# Side-chain preferences of an antibody against a SocA-like Panacea domain

The surface covered by the binder consisted of helices bearing aromatic, aliphatic and acidic side chains, an adjoining loop and the carboxyl-terminal tail. It belonged to a bacterial antitoxin SocA-like Panacea domain-containing protein, and the binder was an antibody Fv. All structures and binding effects were computed estimates that only experiments could confirm.

Target: MATVFDVADYILHQKGEMTAMKLQKLVYYSQAWGLVWDEAPLFDAKIEAWANGPVVPLLFQAHQGEYVVSREPRGDRNNLSDEQRETIDAVLAHYGDKAAAWLSDLTHREDPWRDARHGLADGERGNREITHASMAEFYGNL

Starting antibody: VH: EVQLQQSGAELVKPGASVKLSCTASGFNVAYQTMHWVKQRPEQGLEWIGRILAFLGLKKYDPKFQGKATITADTSSNTAYLQLSSLTSEDTAVYYCARIGSKDYWGQGTTLTVSS VL: DIVLTQSQKFMSTSVGDRVSVTCKASQNVGNYLAWYQQKPGQSPKALIYSASTRHSGVPDRFTGSGSGTDFTLTISNVQSEDLAEYFCQQFGSSVFTFGGGTKLEIK

The prefixes H: and L: mark the heavy and light chains, each numbered sequentially, and unprefixed residues belong to the target. Each trial was compared with its parent, the best design up to that point.

## 1. Trial at H:33, H:52 and H:59

With alanine in place of H:Thr33, glutamate in place of H:Leu52 and arginine in place of H:Lys59, predicted binding came out far weaker than for the parent, which was retained. No reliable complex was modelled. H:Thr33 had rested against Trp37 and H:Leu52 against Trp33 and Trp37, so a charge beside these rings was a plausible, though unisolated, cause.

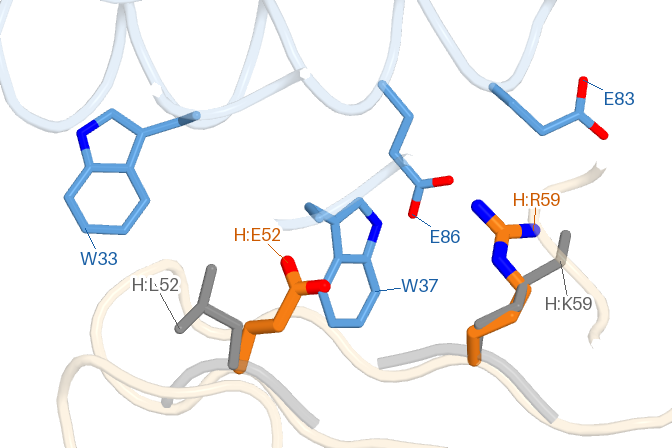
H:Glu52 and H:Arg59 laid onto the parent's pose near Trp33, Trp37, Glu83 and Glu86, with old side chains gray, new ones orange and target residues blue. Throughout, dashed lines are the polar contacts of just the one model drawn; the discussion ignores those that don't recur across predictions.

## 2. Trial at H:32 and H:99

The variant with asparagine in place of H:Gln32 and arginine in place of H:Ile99 was predicted to bind far more tightly and became the parent. The isoleucine had made no steady contact, whereas the long, cationic arginine lay against Glu39 and formed a salt bridge. The shorter H:Asn32 kept a hydrogen bond to the Leu142 backbone but lost Gly140 and Asn141. The salt bridge seemed the likelier contributor, although the mutations were not separated.

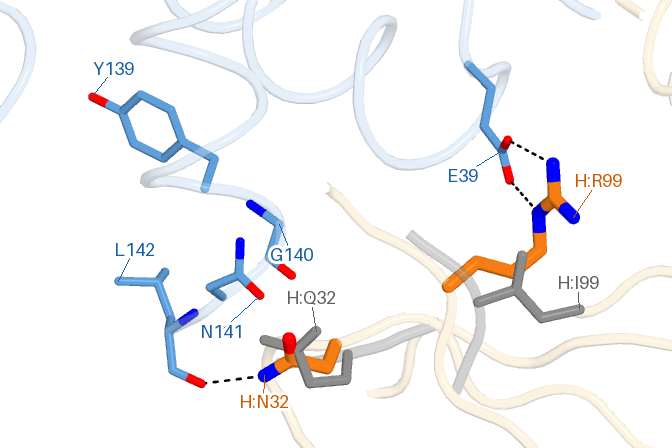
H:Asn32 and H:Arg99 with Glu39 and the tail from Tyr139 to Leu142.

## 3. Trial at H:54, H:58 and L:96

Tyrosine in place of H:Phe54, with isoleucine in place of both H:Lys58 and L:Phe96, likely disfavored complex formation, and the parent stood. The tyrosine gained hydrogen bonds to His94 and Tyr95 but stopped packing against the latter. L:Ile96 lost Glu39, H:Leu55 lost Ala90, and H:58 remained peripheral. The new bonds apparently did not repay the lost packing.

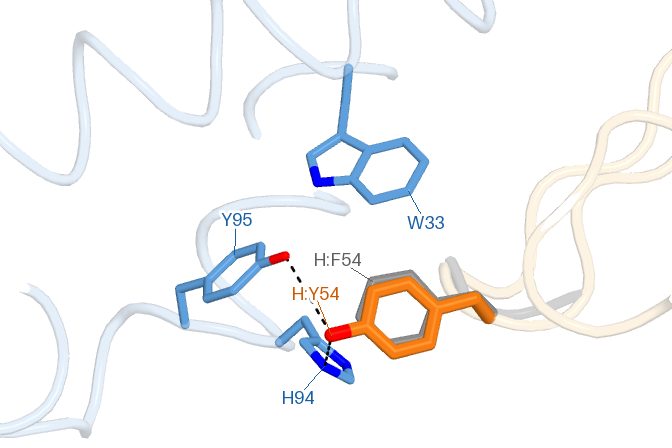
Tyrosine in place of H:Phe54, beside Trp33, His94 and Tyr95.

## 4. Trial at H:31, H:50 and L:94

Phenylalanine in place of H:Tyr31, asparagine in place of H:Arg50 and glycine in place of L:Ser94 gave a worse predicted binder, which was discarded. The heavy-chain replacements still met Leu142 and Trp37, respectively, but glycine, lacking a side chain, lost Glu83. That loss, or the removal of a positive charge near an acidic surface, may have contributed.

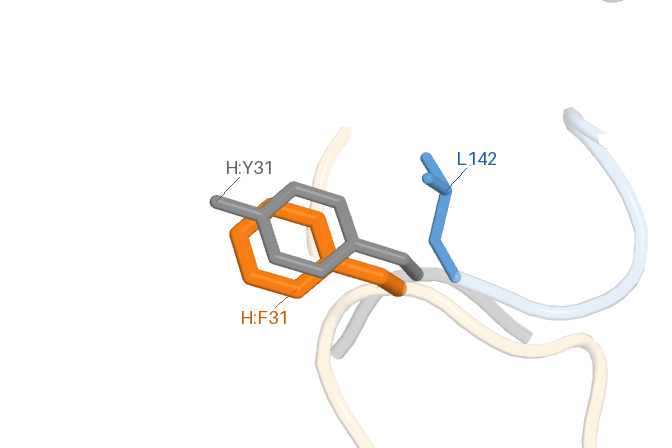
Phenylalanine in place of H:Tyr31, beside Leu142.

## 5. Trial at L:30, L:91 and L:94

With asparagine in place of L:Gly30, tryptophan in place of L:Phe91 and alanine in place of L:Ser94, computed binding came out stronger, and all were carried forward. Tryptophan kept the packing against Glu39 and added a hydrogen bond to its backbone, which a phenylalanine ring cannot donate. Alanine still met Glu83, L:30 stayed out of steady contact, and H:Lys59 lost its packing against Trp37. The new bond offered a plausible explanation, but was not tested alone.

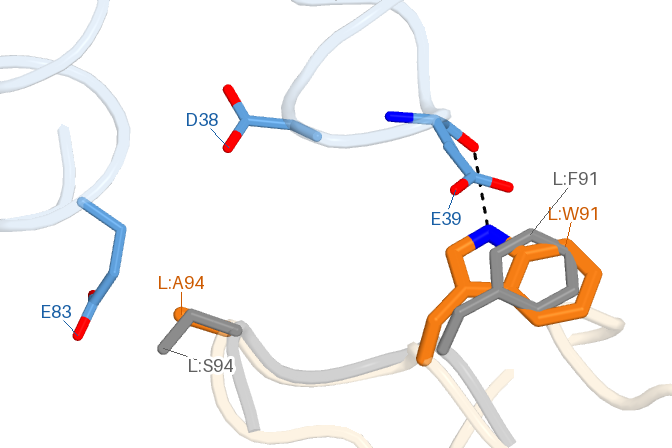
L:Trp91 and L:Ala94 with Asp38, Glu39 and Glu83.

## 6. Trial at H:99 and L:94

The variant with leucine in place of H:Arg99 and serine in place of L:Ala94 was predicted to bind less tightly than the parent and was dropped. Serine preserved the contact with Glu83, but the neutral leucine forfeited the salt bridge and only grazed Glu39, making it the more probable cause.

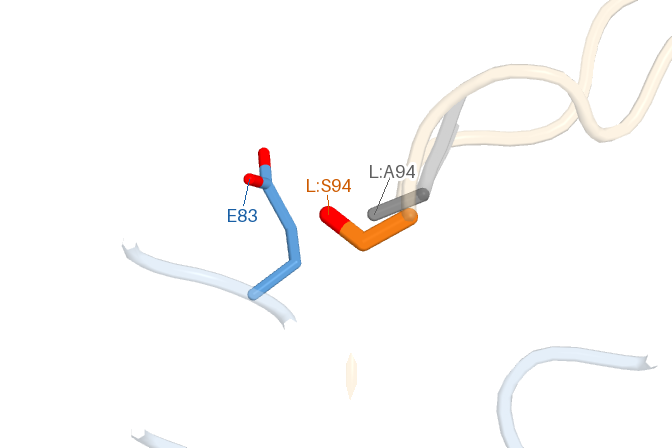
Serine in place of L:Ala94, beside Glu83.

## 7. Trial at H:28, H:52 and L:32

Isoleucine in place of both H:Asn28 and L:Tyr32, with phenylalanine in place of H:Leu52, was predicted to disfavor complex formation strongly, so the parent remained. No dependable binding arrangement emerged. Disturbed packing of H:52 against Trp33 and Trp37, or of L:32 against Ala40, could have been responsible; H:Asn28 had only skimmed Leu142.

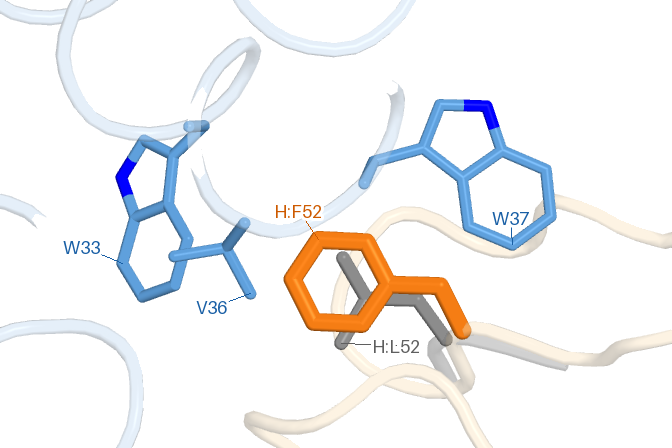
Phenylalanine in place of H:Leu52, near Trp33, Val36 and Trp37.

## 8. Trial at L:96

Histidine in place of L:Phe96 gave essentially no change in predicted binding and was not adopted. In this background either ring merely brushed Glu39, which suggested a peripheral position able to accept a more polar side chain.

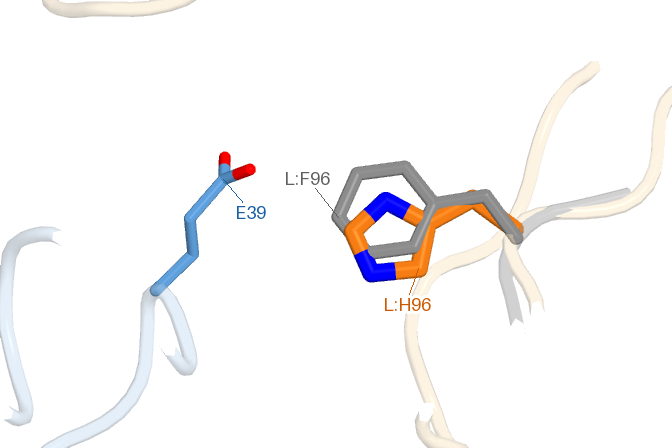
Histidine in place of L:Phe96, near Glu39.

## 9. Trial at H:32, H:54 and H:55

With phenylalanine in place of H:Asn32, histidine in place of H:Phe54 and valine in place of H:Leu55, predicted binding came out far weaker, and the parent was kept. The complex could not be modelled with confidence. H:Phe54 had covered Trp33, His94 and Tyr95, and H:Leu55 had covered Trp33, Ala90 and Val91. Smaller replacements may have underfilled this patch, while phenylalanine lacked the amide suited to bonding with the Leu142 backbone.

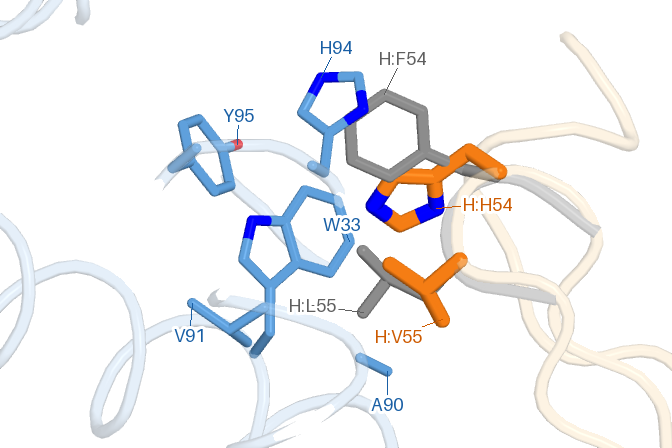
H:His54 and H:Val55 laid onto the parent's pose near Trp33, Ala90, Val91, His94 and Tyr95.

## 10. Trial at H:52

The variant with isoleucine in place of H:Leu52 was predicted to bind far less tightly and was rejected. Isoleucine still met Trp33 and Trp37, and H:Tyr31 even gained contact with Trp33, so the contacts did not explain the penalty. Since the isomers differ in where they branch, the site probably demanded a particular shape as well as hydrophobicity.

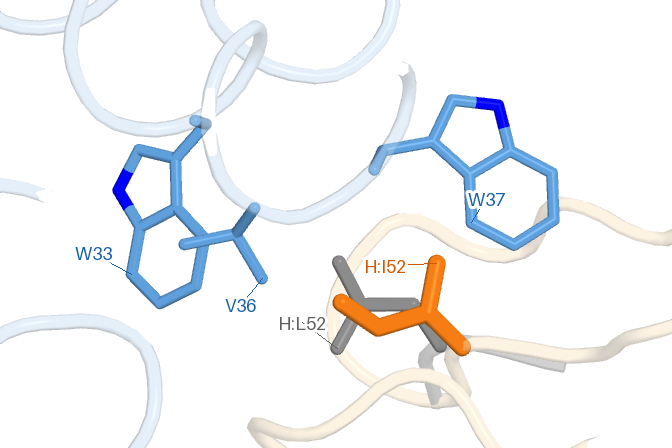
Isoleucine in place of H:Leu52, against Trp33 and Trp37 and near Val36.

## 11. Trial at H:52 and H:57

Phenylalanine in place of H:Leu52, with isoleucine in place of H:Leu57, likely disfavored complex formation by a wide margin, and neither was kept. The larger ring reached Val36 as well as both tryptophans, while H:Ile57 held Trp37 and Ala90 but lost Glu86. Either crowding at H:52 or the lost packing could have outweighed the added contact.

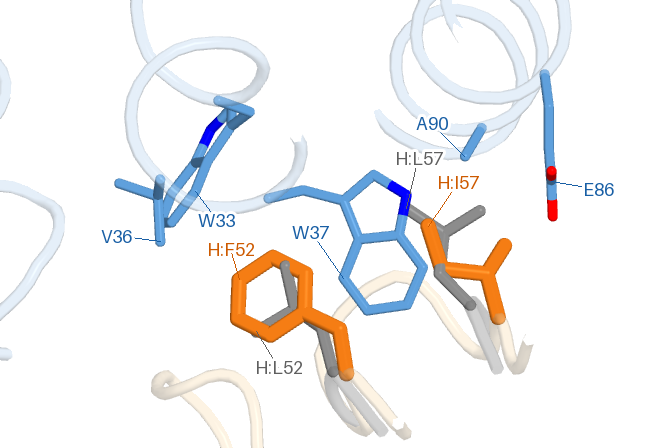
H:Phe52 and H:Ile57 with Trp33, Val36, Trp37, Glu86 and Ala90.

## 12. Trial at H:99 and L:32

Lysine in place of H:Arg99 and tryptophan in place of L:Tyr32 gave a worse predicted binder, leaving the parent unchanged. Tryptophan extended the packing from Ala40 to Pro41, but lysine, although positive, formed no salt bridge and scarcely reached Glu39. Charge alone seemed insufficient without the reach and broad guanidinium group of arginine.

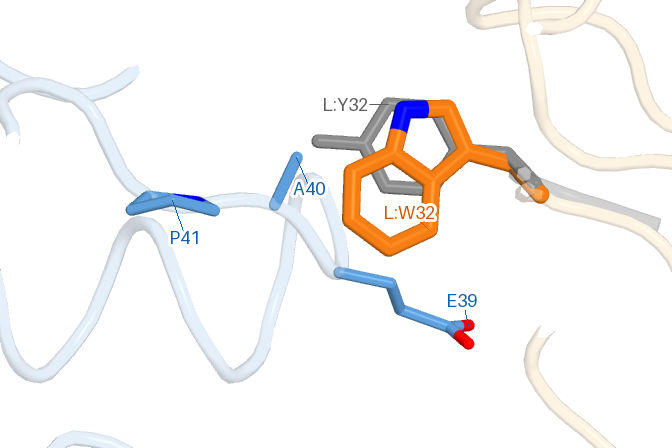
Tryptophan in place of L:Tyr32, near Glu39, Ala40 and Pro41.

## 13. Trial at H:31, H:57 and H:98

With tryptophan in place of H:Tyr31, phenylalanine in place of H:Leu57 and threonine in place of H:Arg98, predicted binding came out far weaker, and the variant was set aside. Its placement on the target was uncertain. Larger rings may have crowded Leu142 or the patch of Trp37, Glu86 and Ala90, and threonine was probably too short to retain arginine's hydrogen bond to Asn141.

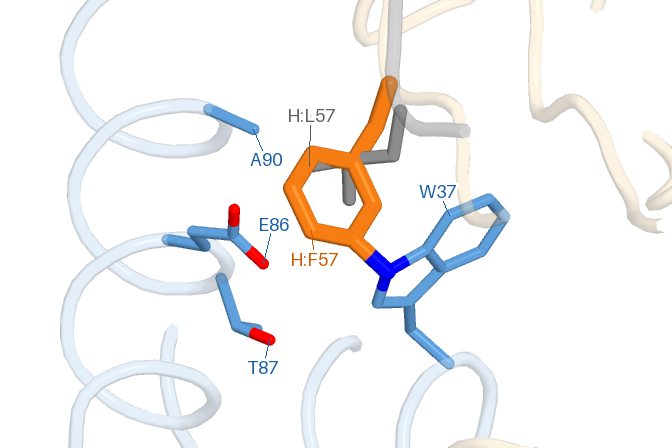
Phenylalanine in place of H:Leu57, near Trp37, Glu86, Thr87 and Ala90.

## 14. Trial at H:33

The variant with valine in place of H:Thr33 was predicted to bind more tightly and became the parent. Exchanging a hydroxyl for a methyl group preserved the contact with Trp37 and added Val36. A nonpolar side chain of nearly the same size apparently suited this hydrophobic spot better.

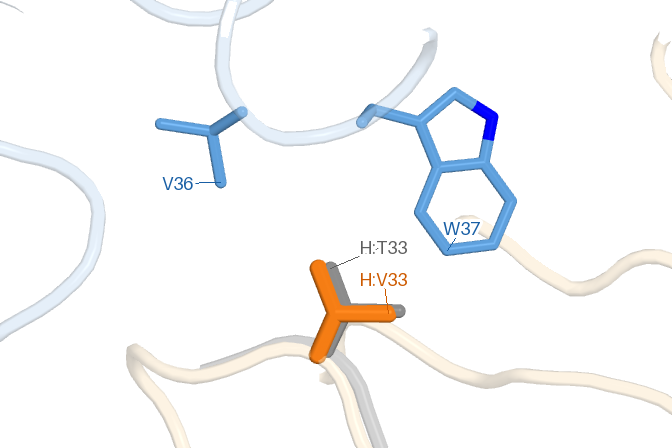
Valine in place of H:Thr33, against Val36 and Trp37.

## 15. Trial at H:33, H:51 and L:32

Isoleucine in place of H:Val33, threonine in place of H:Ile51 and glutamate in place of L:Tyr32 were together predicted to disfavor complex formation strongly, and were discarded. The contacts at H:33 were unchanged, and H:51 stayed marginal. The glutamate lost Ala40 and lay near Glu39, suggesting charge repulsion. H:Arg99 no longer packed against Glu39, and L:Trp91 bonded to that residue's side chain instead of its backbone.

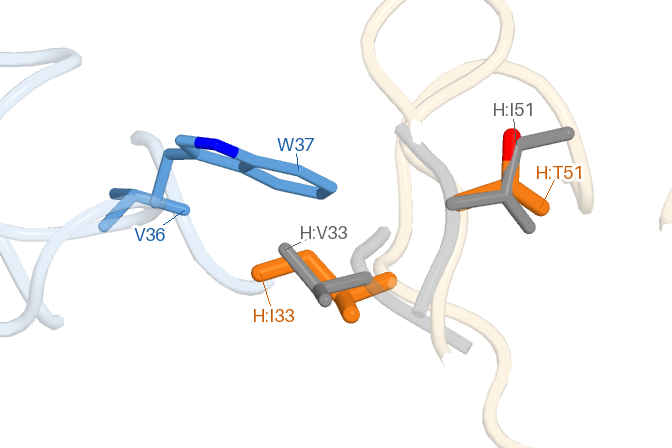
H:Ile33 and H:Thr51 with Val36 and Trp37.

## The final design and the target's preferences

The best design came from trial 14 and carried H:Asn32, H:Val33, H:Arg99, L:Asn30, L:Trp91 and L:Ala94. Its interface was modelled with confidence, and its predicted binding was far stronger than that of the starting antibody.

Final antibody: VH: EVQLQQSGAELVKPGASVKLSCTASGFNVAYNVMHWVKQRPEQGLEWIGRILAFLGLKKYDPKFQGKATITADTSSNTAYLQLSSLTSEDTAVYYCARRGSKDYWGQGTTLTVSS VL: DIVLTQSQKFMSTSVGDRVSVTCKASQNVNNYLAWYQQKPGQSPKALIYSASTRHSGVPDRFTGSGSGTDFTLTISNVQSEDLAEYFCQQWGSAVFTFGGGTKLEIK

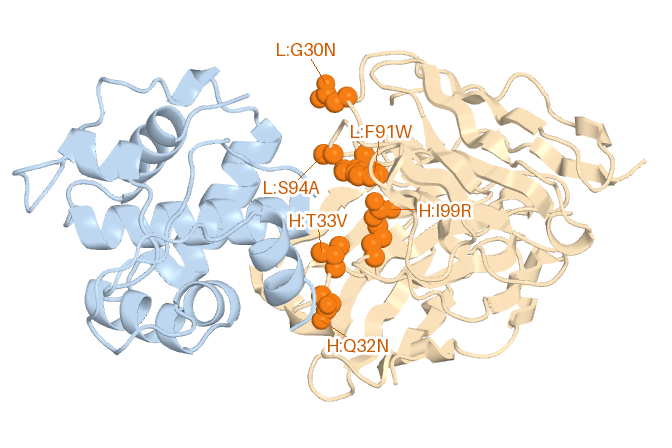
The whole final complex, with the target pale blue, the binder pale orange and side chains that differ from the start as orange spheres.

The predictions favored closely fitted nonpolar side chains over Trp33, Val36, Trp37 and the helix bearing Ala90 and His94: valine at H:33, phenylalanine at H:54 and leucine at H:52, H:55 and H:57. At Glu39 they favored a salt bridge from H:Arg99 and a backbone hydrogen bond from L:Trp91. H:Tyr31, H:Asn32 and H:Arg98 held the tail, while H:Arg50 bonded to the Trp37 backbone, H:Lys59 paired with Glu86 and L:Ala94 met Glu83.

Only the preferences for H:Val33 and H:Leu52 rested on single mutations; the others were inferred from combined changes or contacts. On that evidence, the predictions argued against reshaping H:Leu52, replacing H:Arg99, placing acidic side chains beside the tryptophans or Glu39, and adding bulk merely to gain contacts.